# Mutational analysis of a minibinder designed against ADP-ribose pyrophosphatase

The target was ADP-ribose pyrophosphatase from Candidatus Acetothermia bacterium.

Target sequence: MTQSESEQKRLIERREAFKGRLLRLVVDRVRLPDGSESTRELVLHPGAVAILPILPDGRIILVRQYRHPAGQSLWEIPAGKLEPGEDPLTCAKRELLEETGYEAATWEERLSFYTSPGFTDERITLFSARGLSRVAEPIPGEIASQDLFEQHHLEGMMASGEIRDGKTLLALLLAGVRALRGSIR

Starting binder sequence: RRRRRRRFRKFAEPYLQVMKRLARILMDDPDESFDDVLDEVVNRFRDKLGDGLDGEDRADLFEYLMEAVRDFMEEEMRRRRRRRRRKRR

Predicted complex (target, then binder):
Amino acid sequence: MTQSESEQKRLIERREAFKGRLLRLVVDRVRLPDGSESTRELVLHPGAVAILPILPDGRIILVRQYRHPAGQSLWEIPAGKLEPGEDPLTCAKRELLEETGYEAATWEERLSFYTSPGFTDERITLFSARGLSRVAEPIPGEIASQDLFEQHHLEGMMASGEIRDGKTLLALLLAGVRALRGSIR
Amino acid sequence: RRRRRRRFRKFAEPYLQVMKRLARILMDDPDESFDDVLDEVVNRFRDKLGDGLDGEDRADLFEYLMEAVRDFMEEEMRRRRRRRRRKRR
Repeated sequence: MTQSESEQKRLIERREAFKGRLLRLVVDRVRLPDGSESTRELVLHPGAVAILPILPDGRIILVRQYRHPAGQSLWEIPAGKLEPGEDPLTCAKRELLEETGYEAATWEERLSFYTSPGFTDERITLFSARGLSRVAEPIPGEIASQDLFEQHHLEGMMASGEIRDGKTLLALLLAGVRALRGSIR
Repeated sequence: RRRRRRRFRKFAEPYLQVMKRLARILMDDPDESFDDVLDEVVNRFRDKLGDGLDGEDRADLFEYLMEAVRDFMEEEMRRRRRRRRRKRR
């Protein structure tokens, strides 16, 4: 990106329309490049990390988590929100440990992406993690279960639509796990 | 109090492994104070600790875990100081 949006402050005024336990909805007045003013509704998000945990034998750890907006449980890579001031790598190590009970010897930041920039500033930083060791039981709570998946099994799950979480599909594709012939349904 | 500590050891042990590892992770951040790390580690489990225990027993379990994590962190600090001295030599 040769031209940076960070070079321009377009915010004129921000009004908080809702603050719940999870969501913070604001209504911004902004100045557009043509000089006109416009109103934008958005959900503010503290940012998050996601971890693609690859075992030495190539298997990948996924967790199963109930996602009420989707009305179902989904298979996902481990992920979690940043705490205030928390460094993304520290967050990734913490979340992997808490959700799976694993630590990793090698970490690589792969990319960062916006999940739905049309209405939220949620940004996820994706790490891959290798040299995994199970050092504890995962913390009881939000994660219903976890499992280790062979990559060829994951290809089938992507092709069938059994994996339908966006960050998880992105991570698997980046790692070279390909859907079978045809599109993900 | 000592009798409750024996009873709590069984409830605490699975959490202590995670808490000690988490403490190591957070101690790597140079901007985190000892007390902030300790509070963060224990508070992450406060709502999950002692499911099935009454409020007094939960508070005692929390104190037990806090003391155990503090002791671990102090030993970890001593270990890291010994490693740094060896590297300077």

All structures and binding outcomes below were computed, and none was tested experimentally.

## 1. Arg21Glu, Ile25Leu and Arg44Tyr

In simulations of the complex, the Arg21Glu/Ile25Leu/Arg44Tyr variant was predicted to bind less favorably than the parent (the best design so far, here the starting binder). It could not be placed reliably on the target.

In the parent, Arg21 of helix 1 formed a salt bridge with target Glu103 and lay against target Leu97 and Val135, while the binder's Ile25 rested on target Lys93 and Leu97. Arg44 of binder helix 2 paired with target Glu83 and Glu98, and also lay against target Arg94 despite their like charges. Both arginines thus faced acidic partners, which glutamate would repel and tyrosine could not neutralize. This probably mattered more than the conservative Ile25Leu, although the mutations were not separated.

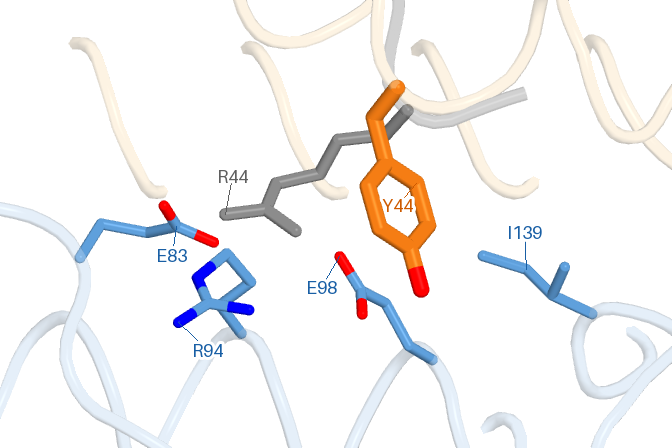
Arg44Tyr, overlaid on the parent's pose near target Glu83, Arg94, Glu98 and Ile139, with the old side chain in gray, the new one in orange and target residues in blue. Here and below, any dashes link polar atoms that lie close in one sampled model; the description keeps to bonds found in a majority of the models.

## 2. Arg21Lys, Arg44Lys and Lys48Glu

Carrying Arg21Lys, Arg44Lys and Lys48Glu, the binder was predicted to bind worse than the parent, and its position on the target was again uncertain. Lysine preserves arginine's charge, but it is shorter and lacks the flat guanidinium group that can engage several acceptors at once. It may therefore have served target Glu103, Glu83 and Glu98 less well. Alternatively, replacing Lys48, which lay against target Ile139 from binder helix 2, may have brought an unwelcome negative charge toward an acidic surface.

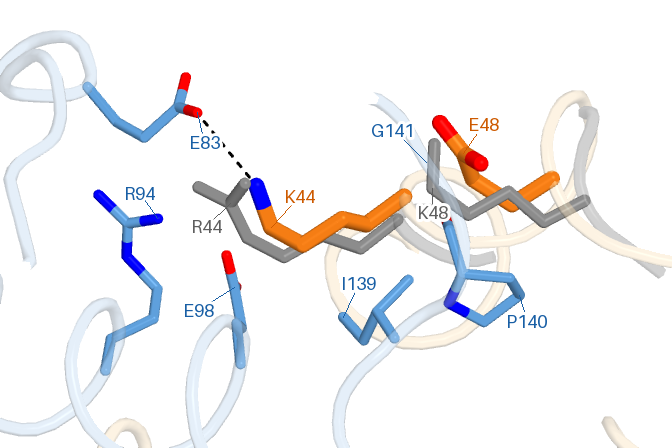
Arg44Lys and Lys48Glu, with target Glu83, Arg94, Glu98 and Ile139 to Gly141.

## 3. Pro14Ile, Leu22Tyr and Gly52Arg

For Pro14Ile, Leu22Tyr and Gly52Arg together, the predicted binding outlook was positive, and this variant became the parent.

Pro14 in binder helix 1 had made no persistent contact, whereas isoleucine lightly brushed the target loop from Glu137 to Pro140. Removing a proline may also have steadied the helix. Further along it, Tyr22 lay against target Arg94 as leucine had, now offering an aromatic ring, which suits an arginine side chain. Arg52, in a binder loop, grazed target Pro140 and Gly141, where glycine had made no lasting contact.

Neighboring residues also adjusted. The binder's Tyr15 shifted from target Pro140 to Ile139, its Arg44 gained a salt bridge to target Glu95, its Phe45 met target Glu98, and its Ile25 lost touch with target Leu97. No single mutation could be credited with the gain.

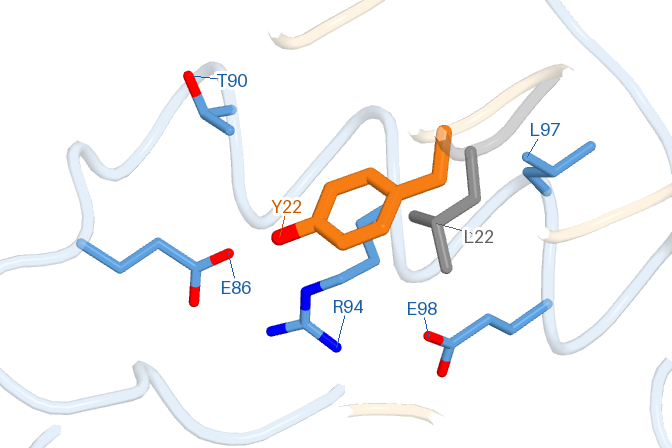
Leu22Tyr, with target Glu86, Thr90, Arg94, Leu97 and Glu98.

## 4. Phe45Tyr

Phe45Tyr appeared to boost modelled binding and was carried forward. Phenylalanine at this site in binder helix 2 had rested against target Glu98 and Ile139. Tyrosine kept that packing and added a hydrogen bond to Glu98. The new hydroxyl probably explained the gain, since it gave the carboxylate a polar partner while the ring still covered the isoleucine. The improvement came despite the loss of salt bridges from binder Arg44 to target Glu95 and from binder Lys48 to target Glu98.

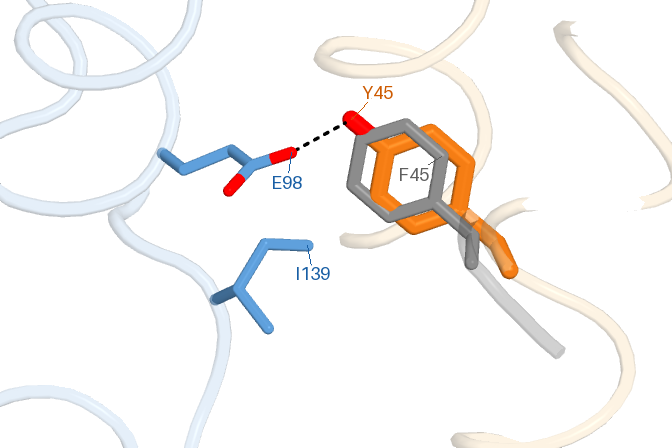
Phe45Tyr, with target Glu98 and Ile139.

## 5. Gln17Arg

The predicted effect of Gln17Arg on binding was about neutral, and the parent was retained. Gln17, on binder helix 1, had only skimmed target Val135 and Ala136. Arginine formed a hydrogen bond to the Val135 backbone and settled against Ala136. These closer contacts brought no clear benefit, perhaps because they scarcely repaid the cost of immobilizing a long, flexible side chain.

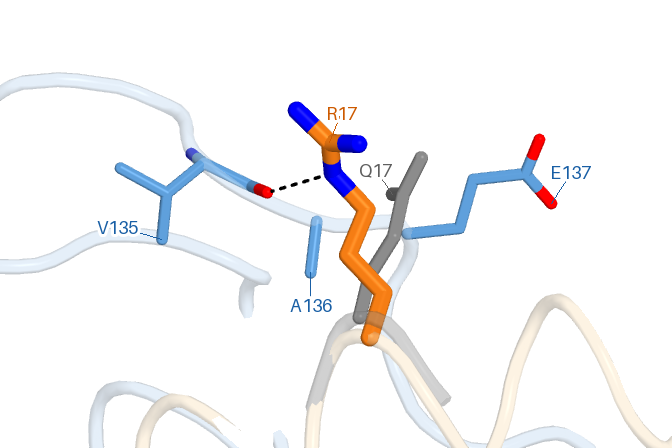
Gln17Arg, with target Val135, Ala136 and Glu137.

## 6. Tyr22Asn

In simulations, the Tyr22Asn variant was predicted to bind far less favorably than the parent and was rejected. The binder's tyrosine had covered target Arg94, and with asparagine in its place no dependable arrangement of the complex emerged. Asparagine is short, polar and a poor helix former. Since leucine had also supported this contact, the position seemed to need nonpolar bulk against the arginine, which an amide could not supply.

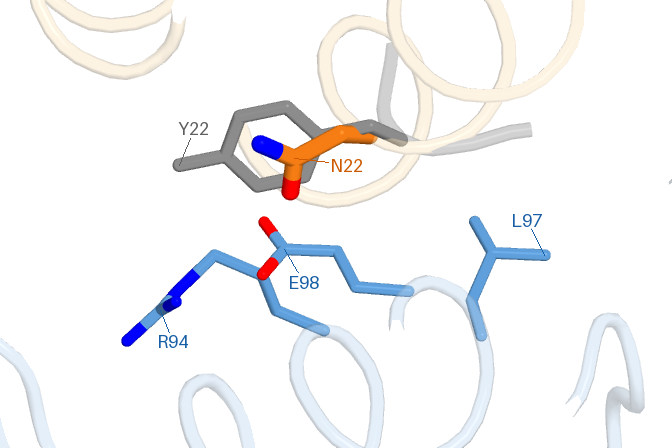
Tyr22Asn, with target Arg94, Leu97 and Glu98.

## 7. Arg1Asn, Asp71Glu and Glu74Arg

With Arg1Asn, Asp71Glu and Glu74Arg, the binder was expected to bind worse than the parent, which was kept. Position 1 lay at the binder's N terminus and the other sites in helix 3, and none touched the target consistently before or after mutation. The binder nevertheless adopted a different pose, which the local contacts did not explain.

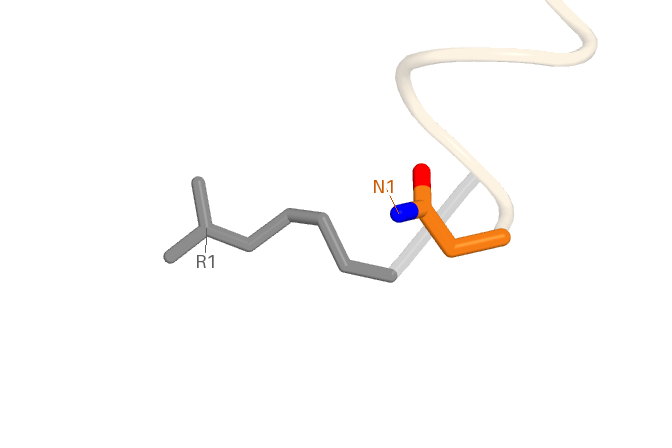
Arg1Asn, with the parent overlaid on the new pose and no target residue near enough to be drawn.

## 8. Arg44Phe

The computed binding outlook for Arg44Phe was strongly negative, so the parent stood. The variant had no well-defined placement on the target. Phenylalanine might in principle have stacked against target Arg94 and relieved the like-charge contact there, but it could not replace the binder arginine's salt bridges to target Glu83 and Glu98. This single mutation suggested that pairing with the glutamates was worth much more than avoiding the neighboring positive charge.

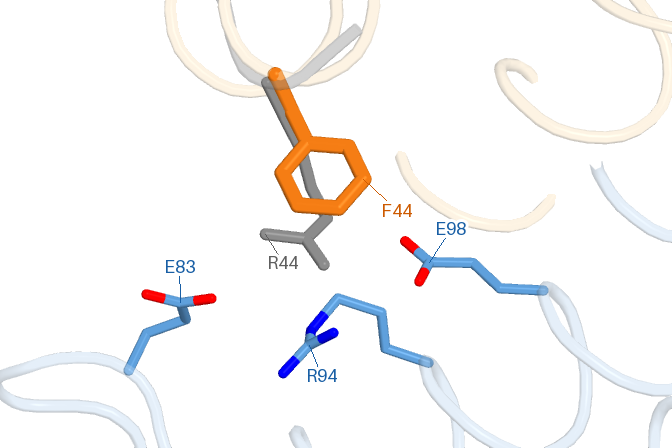
Arg44Phe, overlaid on the parent's pose, with target Glu83, Arg94 and Glu98.

## 9. Lys10Arg, Gln17Leu and Tyr22Lys

Lys10Arg, Gln17Leu and Tyr22Lys together appeared to compromise predicted binding severely, and were discarded. The model could not settle on a bound position. In the parent, Lys10 of helix 1 formed a salt bridge with target Glu137, which arginine should also be able to make, and Gln17 had only marginal contact with target Val135 and Ala136. Tyr22Lys was the likeliest cause, although it was not isolated, because it exchanged the ring covering target Arg94 for a like charge.

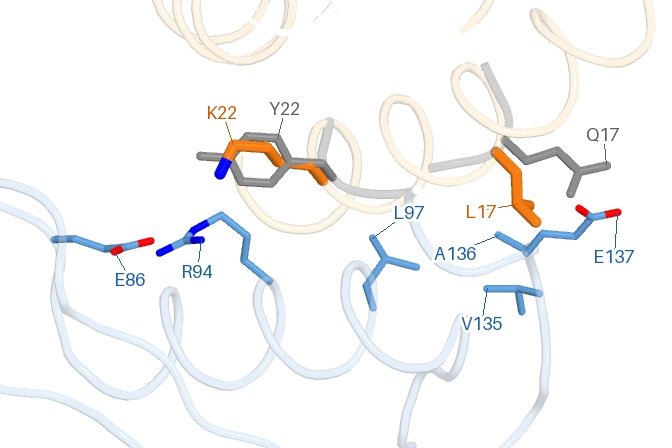
Tyr22Lys and Gln17Leu, overlaid on the parent's pose, with target Glu86, Arg94, Leu97 and Val135 to Glu137.

## 10. Lys10Arg, Gln17Arg and Ala59Asp

The combined effect of Lys10Arg, Gln17Arg and Ala59Asp on predicted binding was positive, and all three passed into the new parent.

The contacts changed little. The binder's Arg10 kept the salt bridge to target Glu137, and its Arg17 only skimmed target Val135 and Ala136, without the backbone hydrogen bond seen in variant 5. Position 59, in binder helix 3, remained out of steady contact. Gln17Arg alone had been neutral, which pointed toward the other mutations or the combination. Arginine may have paired better with Glu137, but the contacts did not establish the source of the gain.

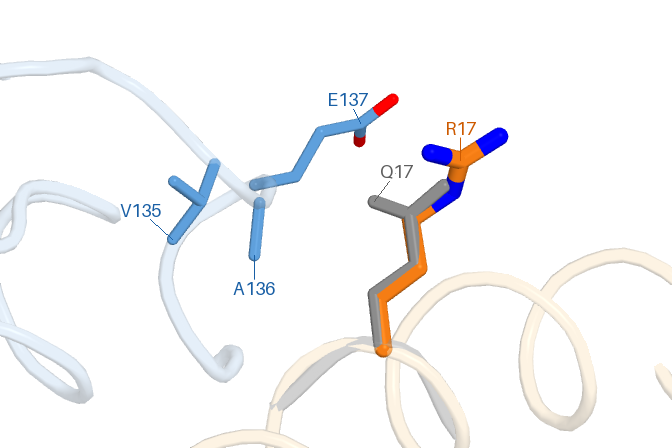
Gln17Arg, with target Val135, Ala136 and Glu137.

## 11. Arg44Phe, Glu67Ser and Arg79Gly

The simulated Arg44Phe/Glu67Ser/Arg79Gly variant was expected to bind far less favorably than the parent and was set aside. No trustworthy binding mode was found. Glu67 and Arg79, in binder helix 3, had made no regular contact with the target, whereas binder Arg44 still bridged target Glu83 and Glu98. Given variant 8, the loss of that arginine was probably sufficient to account for the result.

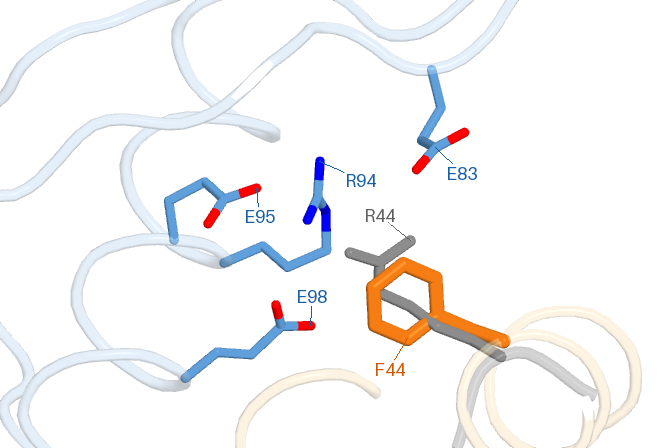
Arg44Phe, overlaid on the parent's pose, with target Glu83, Arg94, Glu95 and Glu98.

## 12. Leu49Val, Met73Arg and Arg80Gly

Carrying Leu49Val, Met73Arg and Arg80Gly, the binder was predicted to bind much worse, and the parent was unchanged. Neither the old nor the new residues, at position 49 in binder helix 2 and positions 73 and 80 in helix 3, engaged the target steadily, so their contacts offered no explanation. An effect on the binder's own fold was plausible: valine and glycine favor helices less than the residues they replaced, and arginine is a poor substitute for methionine in nonpolar packing.

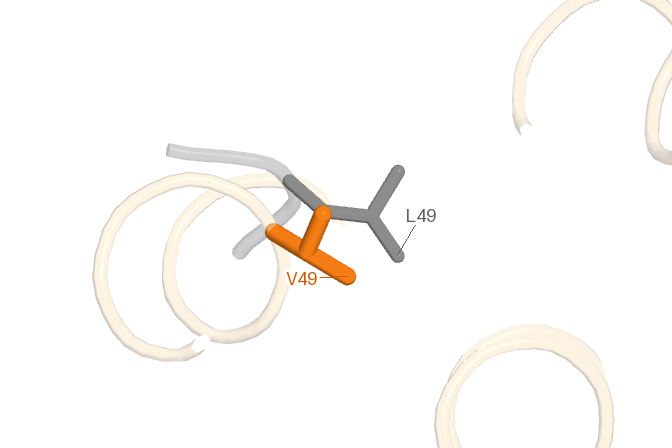
Leu49Val, with no target residue close enough to be shown.

## 13. Arg10Lys, Val18Ala and Tyr22Glu

The predicted outlook for Arg10Lys, Val18Ala and Tyr22Glu was strongly negative, and the variant, whose placement was unresolved, was dropped. Arg10Lys restored a binder residue that had already paired with target Glu137 in earlier parents. Val18, on binder helix 1, had nestled against target Leu97 and Ile139, and alanine would fill less of that hydrophobic space. Glutamate at binder position 22 offered a charge complementary to target Arg94, but gave up the ring and added an acid near target Glu86 and Glu98. Either loss of packing could have been responsible.

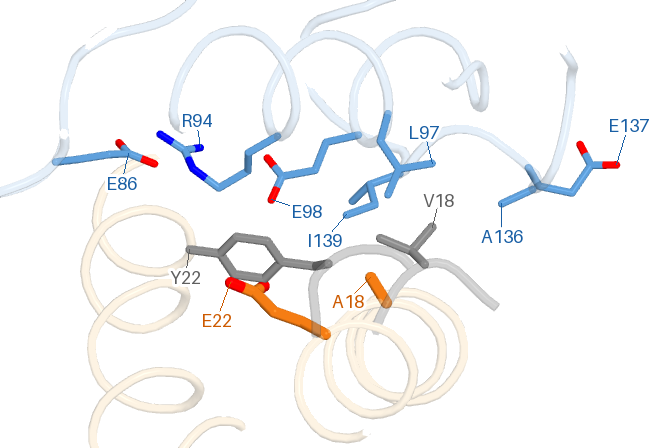
Val18Ala and Tyr22Glu, with target Glu86, Arg94, Leu97, Glu98, Ala136, Glu137 and Ile139.

## 14. Arg17Gln, Tyr22Trp and Ile25Thr

Arg17Gln, Tyr22Trp and Ile25Thr appeared to weaken modelled binding greatly and were not kept. The binder moved to a different pose. Its residue 17 left target Val135 and Ala136 to brush Thr90, its Trp22 lay against target Pro84 instead of Arg94, and its Thr25 lost the contact that isoleucine had made with target Lys93. Glutamine had been tolerated at position 17 before, so the likelier causes were an indole too large for the original site or a threonine too small and polar to cover the lysine's aliphatic stem.

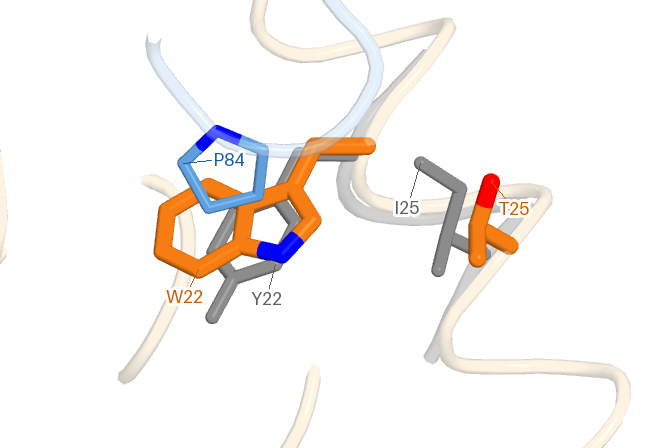
Tyr22Trp and Ile25Thr, with the parent overlaid on the new pose and target Pro84 shown.

## 15. Arg44Phe

The predicted effect of Arg44Phe, now made alone in the parent from variant 10, was strongly negative, and it was rejected. As in variant 8, removing the binder arginine that paired with target Glu83 and Glu98 left no reliable model of the complex. The intervening improvement had evidently not reduced the dependence on this residue.

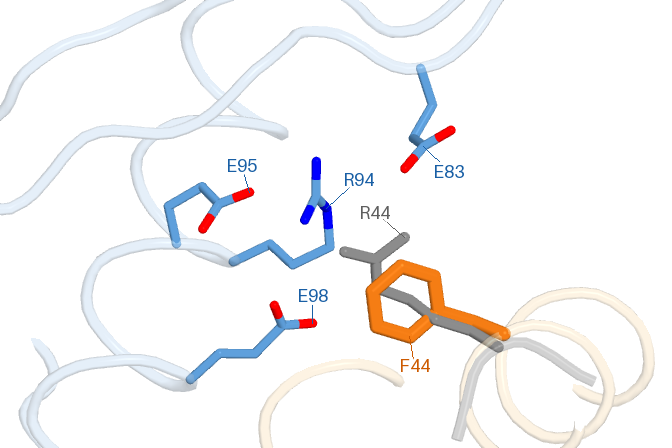
Arg44Phe, overlaid on the parent's pose beside target Glu83, Arg94, Glu95 and Glu98.

## 16. Arg81Gly

In simulations, the Arg81Gly variant was predicted to bind less favorably than the parent and was not adopted. This position in binder helix 3 made no sustained target contact with either residue. Glycine may have loosened the helix, or the lost charge may have reduced long-range attraction to the acidic site, but the contacts supplied no direct reason.

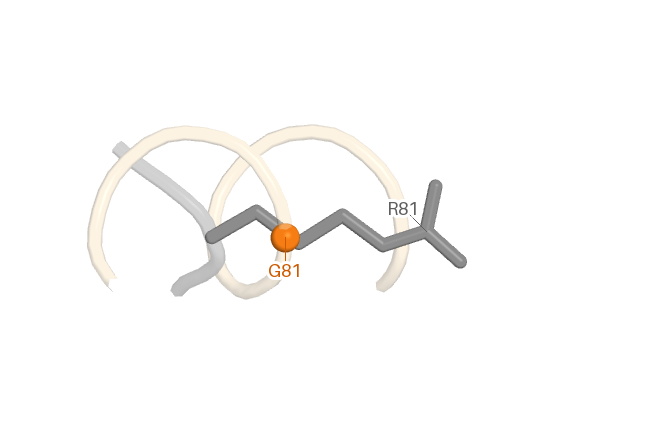
Arg81Gly, with no target residue within drawing range.

## 17. Arg21Lys, Leu26Ile and Arg52Thr

Bearing Arg21Lys, Leu26Ile and Arg52Thr, the binder was predicted to bind far worse than the parent, which remained in place. The binder's Lys21 still lay against target Leu97 and Val135, but lost both the packing and the salt bridge with target Glu103. Light contacts also disappeared, between binder position 26 in helix 1 and target Thr90, and between binder position 52 and target Pro140 and Gly141. The missing salt bridge suggested that arginine's reach mattered as well as its charge, although Arg21Lys was not tested alone.

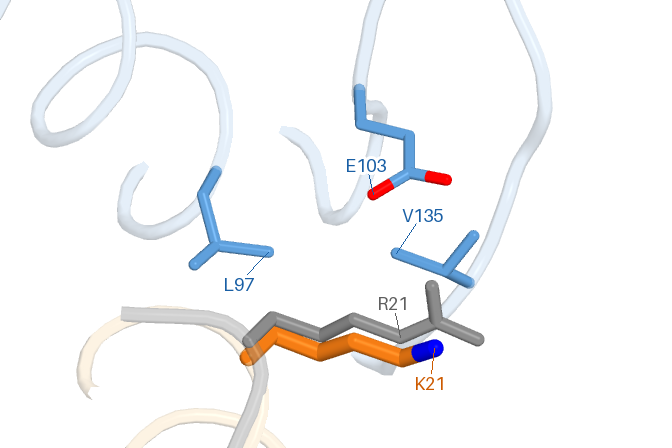
Arg21Lys, with target Leu97, Glu103 and Val135.

## 18. Asp71Glu

The predicted binding outlook for Asp71Glu was roughly neutral, and the parent was retained. The mutation lengthened an acidic side chain in binder helix 3 without changing its charge or bringing it into steady contact with the target. Although made in a later parent, it suggested that the decline in variant 7 had involved Arg1Asn or Glu74Arg.

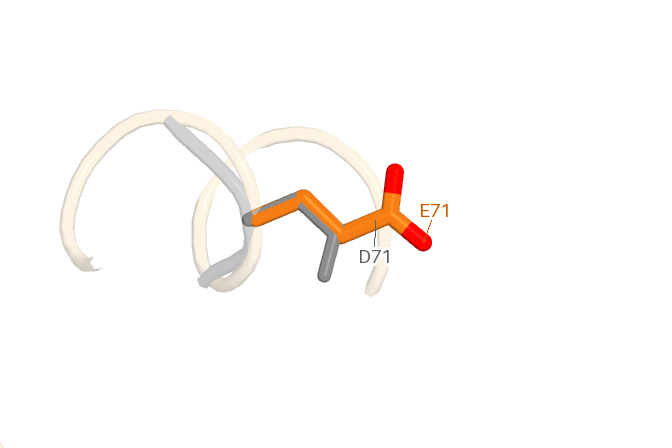
Asp71Glu, with no target residue near enough to appear.

## The best design and the requirements of the target

Variant 10 was the best design overall. It carried Lys10Arg, Pro14Ile, Gln17Arg, Leu22Tyr, Phe45Tyr, Gly52Arg and Ala59Asp, its interface was modelled with confidence, and it was predicted to bind far better than the starting binder.

Final binder sequence: RRRRRRRFRRFAEIYLRVMKRYARILMDDPDESFDDVLDEVVNRYRDKLGDRLDGEDRDDLFEYLMEAVRDFMEEEMRRRRRRRRRKRR

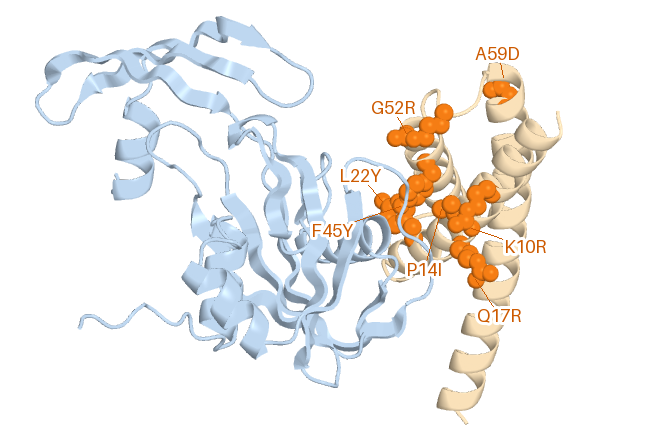
The final complex, with the target in pale blue, the binder in pale orange and the side chains that differ from the start as orange spheres.

The predictions favored a binder that met the target's glutamates with long, positively charged side chains from helices 1 and 2. Arg44, paired with target Glu83 and Glu98, had the firmest support. Arg21 reached target Glu103, and either arginine or lysine at binder position 10 paired with target Glu137, with arginine present in the best design.

Among these charges, the predictions favored close nonpolar packing. Binder position 22 accepted leucine or tyrosine against target Arg94, with tyrosine in the best design. At binder position 45, tyrosine was preferred to phenylalanine, probably because it both covered target Ile139 and hydrogen-bonded to target Glu98. The binder's Val18 lay against target Leu97 and Ile139, its Ile25 against Lys93, its Ile14 against Glu137, its Tyr15 against Ile139 and Pro140, and its Lys48 against Glu98, although none of these was varied alone.

The clearest changes to avoid were phenylalanine at binder position 44 and asparagine at 22. Variants with lysine or glutamate at 21, lysine or tyrosine at 44, a charge or tryptophan at 22, or smaller residues at 18 or 25 also fared poorly in the predictions, though always alongside other mutations. Finally, distance from the target did not make a position free to change, since every variant that introduced glycine into helix 3 was predicted to bind less well.